Reshaping an antibody Fv against a Cohaesibacter NTF2 family protein

The starting design was an antibody Fv that sat on its target mainly through one loop, CDR-H2, which lay across a hydrophobic patch of helix and strand. The target was a nuclear transport factor 2 (NTF2) family protein from Cohaesibacter, possibly just one domain of it. Every structure here was computed, and every change in binding was a model's estimate, never a measurement.

Target sequence: MTNTVPIAVLRYFAARSPQAVVNCFSDDGTAMDEGNMYHGKAEILQWREAASKIQFEEEILSSRQDGSQTIVSCRLTGDFKGSPVNLDFCFELDGDQVSRLEIA

Starting design: VH: EVQLVESGGGLIQPGGSLRLSCAASGLKIGFHNMHWVRQAPGKGLEWVSVLLKLGGAFYADSVKGRFTISRNNSKNTLYLQMNSLRAEDTAIYYCARDYFEGLGSWGQGTLVTVSS VL: DIQMTQSPSSVSASVGDRVTITCRASQGILDDLAWYQQKPGKAPQLLIYAASSRPSGVPPRFSGSGSGTDFTLTITSLQPEDFASYYCQQGLAPGSFTFGGGTKVEIK

Predicted structure:
């Protein structure tokens, strides 16, 4: 099976630790989650370390290209208010790295 | 309770083909990155392949071009199609689920013996 | 590929001993390092993930440390059930998944 999803997005969803997630981003990369913006690798690490304290499962529903974005739709189920929830992970890439991730 | 049960192993001559199955219960295999790992008799663990939940298959160099990982989500079963088998492919083959914490669920393995 | 060099290949120890196993990656792997225990005739079991995190149900005498290239598994008080083989494993990127050569912990 040939996979058309960019390698940067595959790495993001395969990452098994907060630092591995951070390694997917460019130096000036940004993530937005729950209306909060995290700029640069240090802030993104703080975000992922906090998120790792919450148990959840992340089911992939679909993926697509929409202009310059790669959009992965997910269903998150876990120990948080509002579970289960469907969210779109909207990736903008710079080469093999994520320059912007917006989760909404 | 998560269970993974491999089957399809056996004795095959070099150059032959074999398809391994890993039947899962207590999880949906399409929700997880799923791996095959093998262990030759008396030897260490060797990663063989992964099928990512987002799609995409990756292989160790030693099996690339000969082995194909796949799944059937409706049957909740992972497969490893092994072609052009060689003596060095003799091993116990395990399937395993990769879940946030690494390979946390393993089957008990199925033995593949490639011998003239 | 990222090579994982594991030492020692075997160790003889007594119940109650402290055992230290090391694993070195050929290039940086952050904290993406797991440890597995395998008893004879059984499938491996996850022991440590993310270099130092212990899954539920794993006894606290098992601890992992390290980051980057150098990693250590420590058993602080060896028990009879700990005589097994131990493997480290990195999975930093998809398709780059490698195990160390293993360490057999044997009764002295």
């Amino acid at each position: 099976m040939t996979n058309t999803v960019p390698i940067a997005v595959l790495r993001y969803f395969a990452a098994r630790s907060p630092q591995a997630v951070v390694n997917c981003f460019s130096d000036d990369g940004t993530a937005m989650d729950e209306g909060n913006m995290y700029h640069g690798k240090a802030e993104i690490l703080q975000w992922r370390e906090a998120a790792s304290k919450i148990q959840f499962e992340e089911e992939i529903l679909s993926s697509r290209q929409d202009g310059s974005q790669t959009i992965v739709s997910c269903r998150l189920t876990g120990d948080f208010k509002g579970s289960p929830v469907n969210l779109d992970f909207c990736f903008e890439l710079d080469g093999d790295q994520v320059s912007r991730l917006e989760i909404a | 309770e998560v269970q993974l049960v491999e089957s399809g192993g056996g004795l095959i001559q070099p150059g032959g083909s074999l398809r391994l199955s890993c039947a899962a219960s207590g999880l949906k295999i399409g929700f997880h990155n799923m791996h095959w790992v093998r262990q030759a008799p008396g030897k260490g663990l060797e990663w063989v392949s992964v099928l990512l939940k987002l799609g995409g298959a990756f292989y160790a160099d030693s099996v690339k071009g000969r082995f194909t990982i796949s799944r059937n989500n409706s049957k909740n079963t992972l497969y490893l199609q092994m072609n052009s088998l060689r003596a060095e492919d003799t091993a116990i083959y395990y399937c395993a689920r990769d879940y946030f914490e690494g390979l946390g669920s393993w089957g008990q393995g199925t033995l593949v013996t490639v011998s003239s | 590929d990222i090579q994982m060099t594991q030492s020692p290949s075997s160790v003889s120890a007594s119940v109650g001993d402290r055992v230290t196993i090391t694993c070195r990656a050929s290039q940086g792997i952050l904290d993406d390092l797991a440890w597995y225990q395998q008893k004879p005739g059984k499938a491996p079991q996850l022991l440590i993930y993310a270099a130092s995190s212990r899954p539920s149900g794993v006894p606290p005498r098992f601890s992992g440390s390290g980051s980057g290239t150098d990693f250590t598994l420590t058993i602080t008080s060896l028990q009879p059930e700990d005589f097994a083989s131990y493997y480290c494993q990195q999975g930093l990127a998809p398709g780059s998944f490698t195990f160390g050569g293993g360490t057999k912990v044997e009764i002295k």

Numbering runs sequentially along each chain, without an antibody scheme. Binder residues carry VH or VL, and all others are the target's. At the start, VH L54 nestled among V5, L10, F13, I60 and V72. VH L52 lay against L10, VH K53 against I60, and VH F31, in CDR-H1, against E59. Each mutant was built on, and compared with, the best design so far, which I will call the working design.

The first mutant carried L to V at position 54 of VH and L to Y at position 30 of VL, and predicted affinity rose sharply. The shorter valine let go of V5 and L10 but kept F13, I60 and V72. In CDR-L1, the tyrosine reached Q19, where the leucine had made no lasting contact. The Fv also shifted: VH N33 hydrogen-bonded to the F13 backbone, VH L52 met A14 and VH F58 met I7. A smaller residue in the patch may have let its neighbours settle, though either mutation could have been responsible. Both entered the working design.

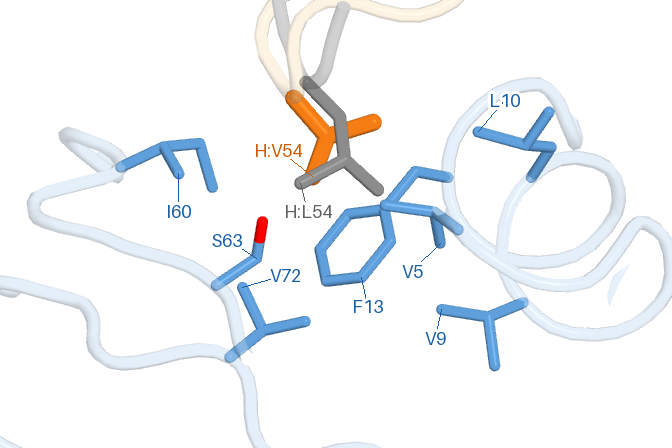
L to V at position 54 of VH, with the old side chain gray, the new one orange and target residues, including L10, F13, I60 and V72, blue. Throughout, dashed lines are the polar contacts of just the one model drawn; the text counts only contacts that most of the models share.

Next came H to Y at position 32 of VH and D to E at position 32 of VL. Predicted affinity fell steeply. The histidine had no stable contact, while the aspartate had hydrogen-bonded to S17. A longer acid may have spoiled that geometry, but the model could not place this mutant reliably, so the cause stayed open.

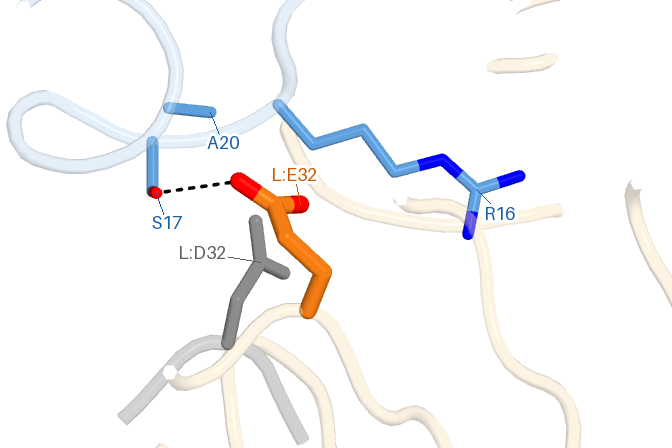
D to E at position 32 of VL, near R16, S17 and A20.

In CDR-H3, D to W at position 98 and L to I at position 103 of VH brought a large fall in predicted affinity. The aspartate's salt bridge to R16 gave way to simple packing by tryptophan, and the isoleucine lost the leucine's faint touch on R16. VL D32 picked up a salt bridge to that arginine, but VL L92 left A20. Replacing a complementary charge with a bulky ring was a plausible cost.

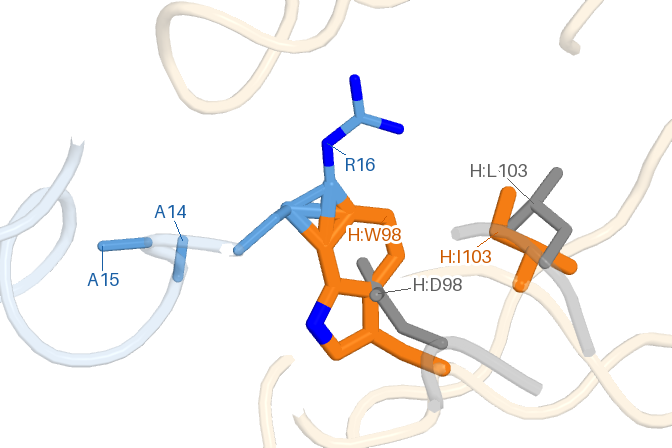
D to W at position 98 and L to I at position 103 of VH, beside A14, A15 and R16.

With F to L at position 31 and K to R at position 53 of VH, plus D to E at position 32 of VL, predicted affinity fell. The leucine kept E59, added E57 and made a backbone hydrogen bond to R16. The lysine had bridged to E58 and rested on I60; arginine kept the bridge and bonded to the F13 and E58 backbones, but came close to the like charge of R16. The glutamate traded S17 for R11 and N23. As the Fv shifted, it lost its F13 bond from VH N33 and its contacts with A14 and V72, which may have outweighed the gains.

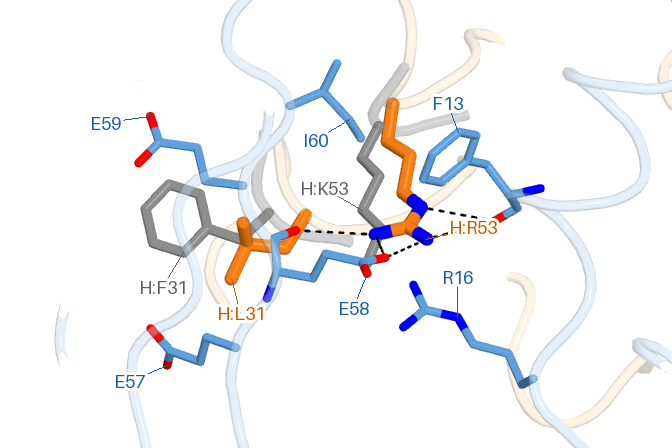
K to R at position 53 and F to L at position 31 of VH, with F13, R16 and E57 to I60.

H to F at position 35 of VH with L to E at position 92 of VL sent predicted affinity far down. The histidine had only grazed R16, and the leucine, in CDR-L3, had covered A20. Charge may have suited that small nonpolar residue poorly, but there was no trustworthy complex to check.

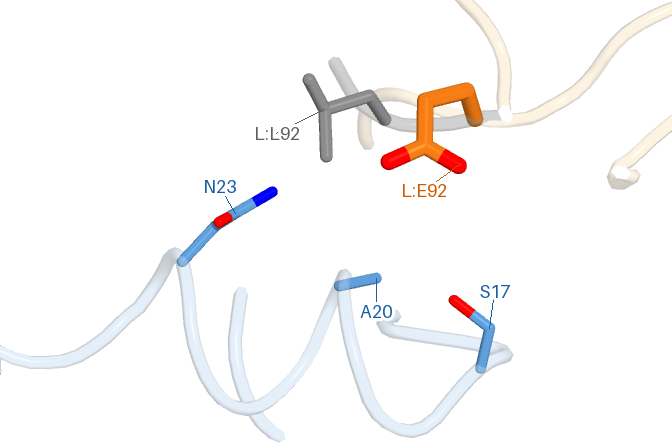
L to E at position 92 of VL, near S17, A20 and N23.

The next mutant paired F to Y at position 31 of VH with D to E at position 32 of VL, and predicted affinity dropped a long way. The tyrosine kept E59, hydrogen-bonded to it and reached E57. The glutamate, however, gave up S17 and only skimmed A20 and N23. The same F13, A14 and V72 contacts vanished as with the earlier triple mutation, so a locally attractive hydrogen bond came with losses across the site.

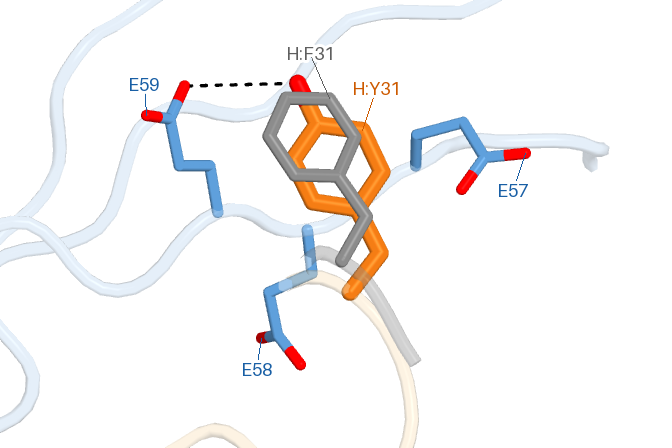
F to Y at position 31 of VH, alongside E57, E58 and E59.

Within CDR-L1, Y to E at position 30 and D to Q at position 32 of VL lowered predicted affinity greatly. These removed the ring that lay on Q19 and the carboxylate that bonded to S17. The new arrangement was too uncertain to read, though altering both of the loop's footholds was a likely explanation.

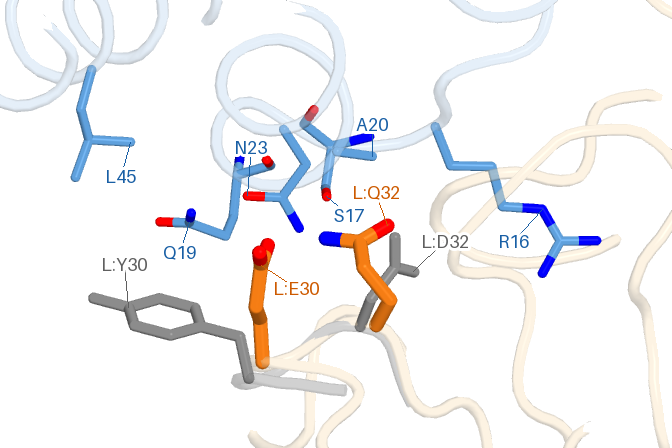
D to Q at position 32 and Y to E at position 30 of VL, overlaid on the earlier design's pose near R16, S17 and Q19.

K to R at position 53 of VH and P to I at position 94 of VL gave a steep fall in predicted affinity. Arginine here just repeated the lysine's contacts with E58 and I60. Isoleucine kept the proline's contact with R11 and added I7, but VL D32 lost S17, VL L92 lost A20 and VH E101 lost R16. Proline restricts the backbone, so it may have been holding CDR-L3 in a useful shape.

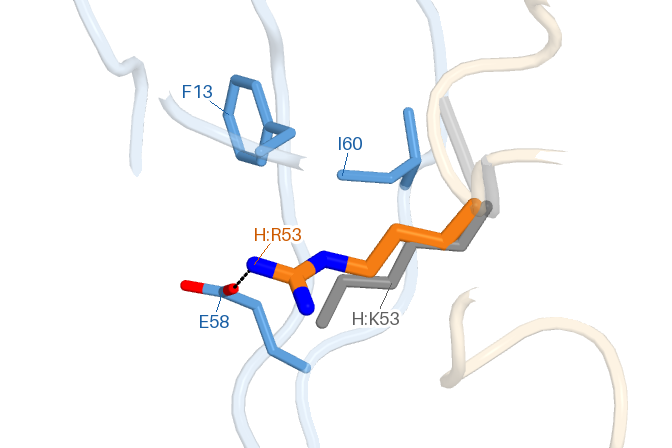
K to R at position 53 of VH, with F13, E58 and I60.

Then came three VH mutations: I to V at position 29, K to R at position 53 and F to S at position 100. Predicted affinity rose by a wide margin. Neither residue at position 29 held the target. The arginine retained E58 and I60, and also lay against F13 and bonded to its backbone. Serine, in CDR-H3, hydrogen-bonded to Q55, where phenylalanine had found no regular partner. R16 changed hands, leaving VH D98 and VH E101 for a salt bridge with VL D32 and hydrogen bonding with VL Q89. Since the arginine had also appeared in mutants that fell, its value probably depended on its company. All three mutations joined the working design.

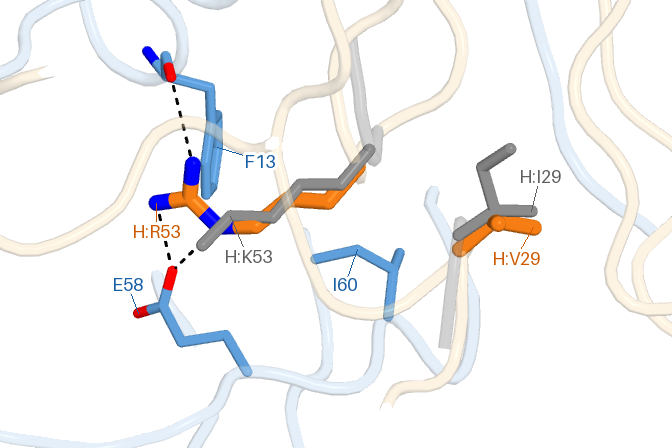
K to R at position 53 and I to V at position 29 of VH, with F13, E58 and I60.

In CDR-L3, G to A at position 91 and P to V at position 94 of VL made predicted affinity fall heavily. Alanine pressed on R16, which glycine had only brushed, and valine kept the contact with R11. The Fv moved, R16 returned from VL D32 to VH D98, and VH F58 lost A14. Even an added methyl may have crowded R16, although losing the proline could also have mattered.

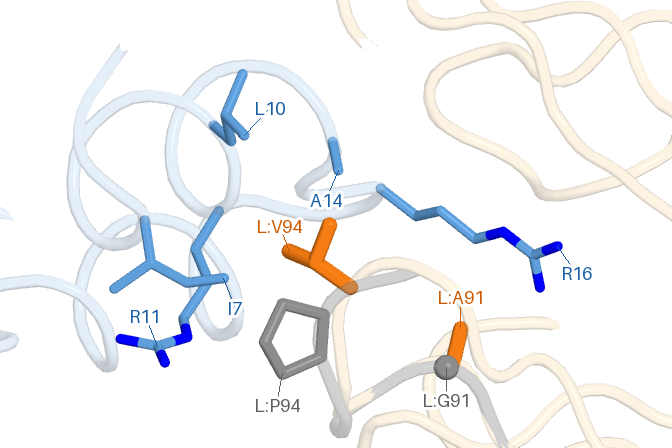
P to V at position 94 and G to A at position 91 of VL, near R11, A14 and R16, with the old binder overlaid on the new pose.

R to K at position 53 and V to L at position 54 of VH restored the original CDR-H2, and predicted affinity fell sharply. Lysine kept E58 and I60 but not F13. Leucine regained V5 and L10, yet the Fv shifted, VH N33 lost its backbone bond, and both VH L52 and VH F58 left A14. This fitted the idea that the larger residue held its neighbours off the helix, without separating the two mutations.

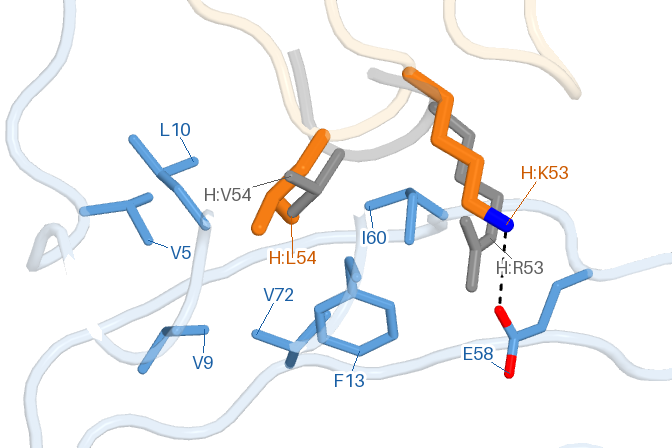
V to L at position 54 and R to K at position 53 of VH, among L10, F13, E58, I60 and V72.

G to A at position 56 and E to L at position 101 of VH, with L to S at position 92 of VL, produced a large drop in predicted affinity. Alanine firmed up a marginal contact with L10, and position 101 stayed at the fringe of the interface. Serine lost the leucine's hold on Q19 and A20, while VL D32 lost its bond to S17 and VL Q89 its backbone bond to R16. A loosened VL grip was a reasonable reading.

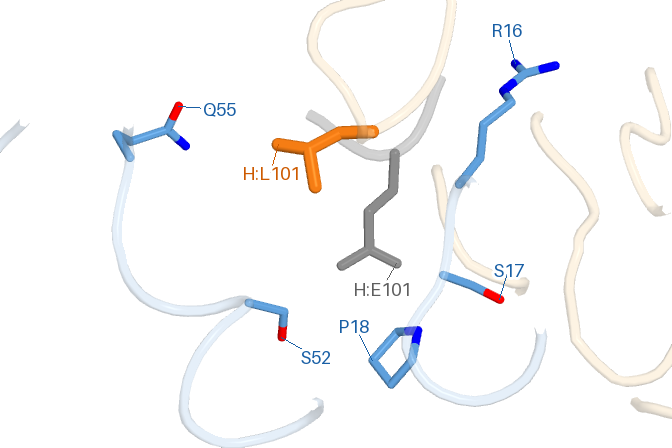
E to L at position 101 of VH, near R16, S17, P18, S52 and Q55.

A further mutant combined F to N at position 31 of VH with Q to Y at position 89 and P to E at position 94 of VL. Its predicted affinity was far lower. Asparagine still lay along E57 and E59. Tyrosine touched R16 without the glutamine's hydrogen bonds, and glutamate hardly reached R11 despite its opposite charge. The visible losses were therefore in CDR-L3.

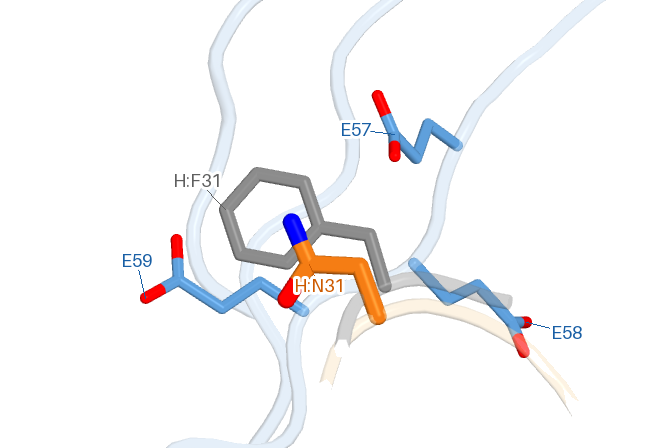
F to N at position 31 of VH, beside E57, E58 and E59.

After G to Y at position 30, F to W at position 58 and E to V at position 101, all in VH, predicted affinity plunged. The glycine and glutamate had been peripheral, whereas the phenylalanine had spanned I7, L10 and A14. Tryptophan may have fitted that helix face less well, but no dependable structure emerged to show it.

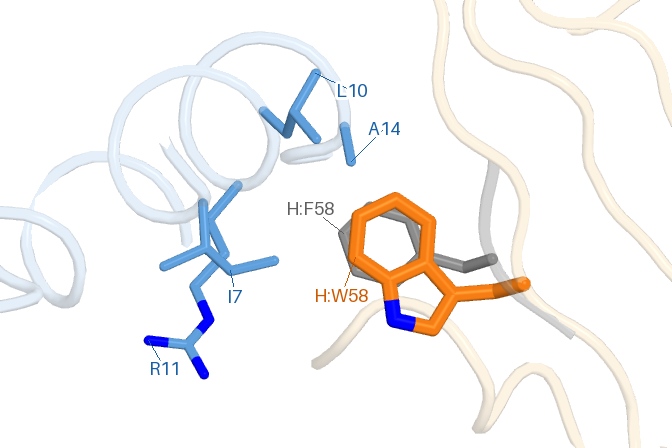
F to W at position 58 of VH, with I7, L10, R11 and A14.

G to Y at position 102 of VH and D to G at position 32 of VL also cut predicted affinity deeply. Tyrosine found no lasting partner, where glycine had been just within reach of R16. Removing the aspartate erased the salt bridge to R16 and the bond to S17, leaving a faint touch on Q19. The Fv slid, VH F31 came off E57 and E59, and VH R53 approached the like-charged R16. The aspartate had probably helped fix the whole orientation.

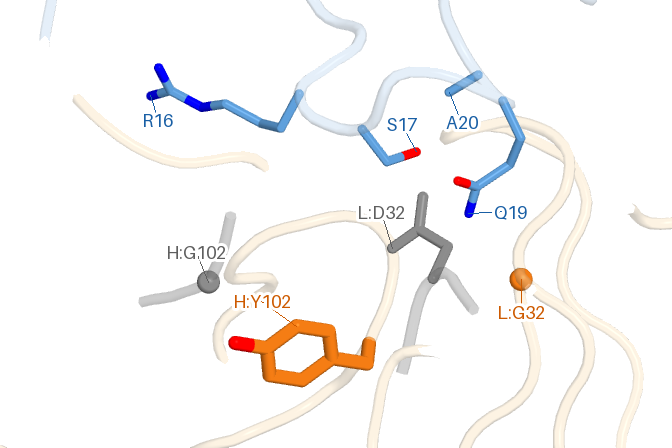
D to G at position 32 of VL and G to Y at position 102 of VH, near R16, S17, Q19 and A20.

When F to M at position 58 of VH accompanied D to G at position 32 of VL, predicted affinity again fell a long way. The mutant lacked both the ring on I7, L10 and A14 and the acid at R16 and S17. Its placement was unreliable, so methionine could not be judged separately.

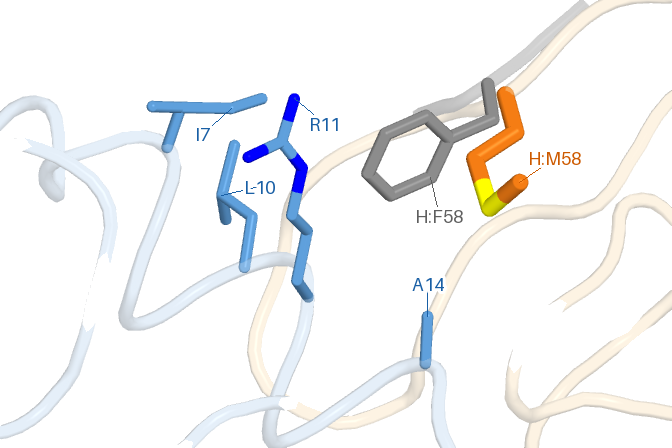
F to M at position 58 of VH, overlaid on the earlier design's pose with I7, L10, R11 and A14.

G to E at position 102 of VH and D to N at position 32 of VL led to a major fall in predicted affinity. Asparagine has nearly the shape of aspartate but cannot form its salt bridge with R16, and an acid replacing the nearby glycine apparently did not compensate. That remained an inference, as the model settled on no convincing complex.

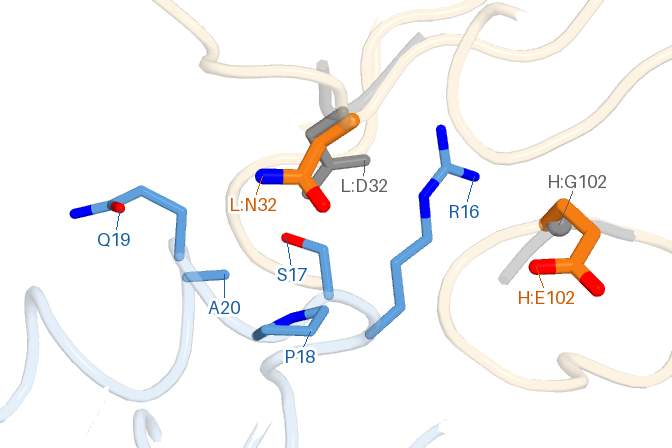
D to N at position 32 of VL and G to E at position 102 of VH, overlaid on the earlier design's pose near R16 to A20.

With R to K at position 53 of VH and L to E at position 92 of VL, predicted affinity fell substantially. Lysine kept E58 and I60 and bonded to the E58 backbone, but lost F13. Glutamate retained Q19 and A20 and added hydrogen bonds to S17, N23 and the A20 backbone. Meanwhile VL Q89 lost its bonds to R16, and VH F31 left E57. The new polar contacts seemingly did not repay those losses and the cost of stripping water from a charge.

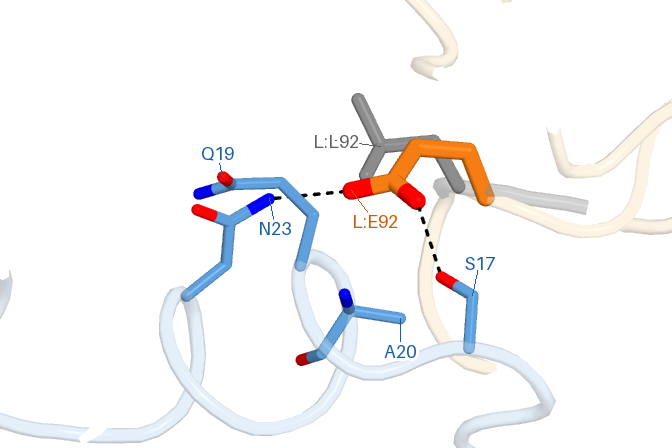
L to E at position 92 of VL, with S17, Q19, A20 and N23.

The best design overall thus carried V29, R53, V54 and S100 in VH and Y30 in VL. Its predicted affinity was far above that of the start, and its interface was modelled with confidence.

Final design: VH: EVQLVESGGGLIQPGGSLRLSCAASGLKVGFHNMHWVRQAPGKGLEWVSVLLRVGGAFYADSVKGRFTISRNNSKNTLYLQMNSLRAEDTAIYYCARDYSEGLGSWGQGTLVTVSS VL: DIQMTQSPSSVSASVGDRVTITCRASQGIYDDLAWYQQKPGKAPQLLIYAASSRPSGVPPRFSGSGSGTDFTLTITSLQPEDFASYYCQQGLAPGSFTFGGGTKVEIK

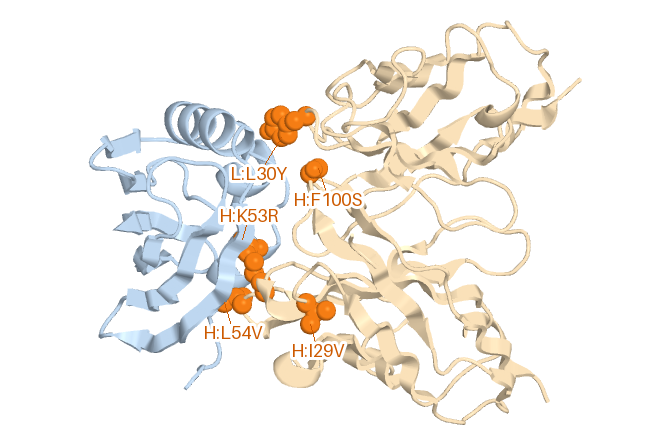
The whole final complex, with the target pale blue, the binder pale orange and side chains that differ from the start as orange spheres.

So what did this target want? Mutations always came in groups, so the preferences belong to combinations. On the hydrophobic side, the predictions favored a compact valine at VH 54 against F13, I60 and V72, with VH L52 and VH F58 covering the helix face of I7, L10 and A14. They favored VH N33 and VH R53 bonding to the F13 backbone, with the arginine also pairing with E58. Along the edge, VH F31 and VH H32 lay on the acidic strand, and the hydroxyls of VH Y99 and VH S100 offered suitable partners for Q55.

Around R16 and S17, the predictions favored a short acid at VL 32, hydrogen bonding from VL Q89 and an aromatic ring at VL 97. They also favored VL Y30 on Q19, VL L92 over Q19 and A20, and VL P94 against R11. They disfavored every mutant that lengthened, neutralized or removed VL D32, enlarged a loop glycine, or replaced VH F58, VL L92 or VL P94. Above all, they argued against gaining a local contact at the expense of the hold on F13, A14 and R16.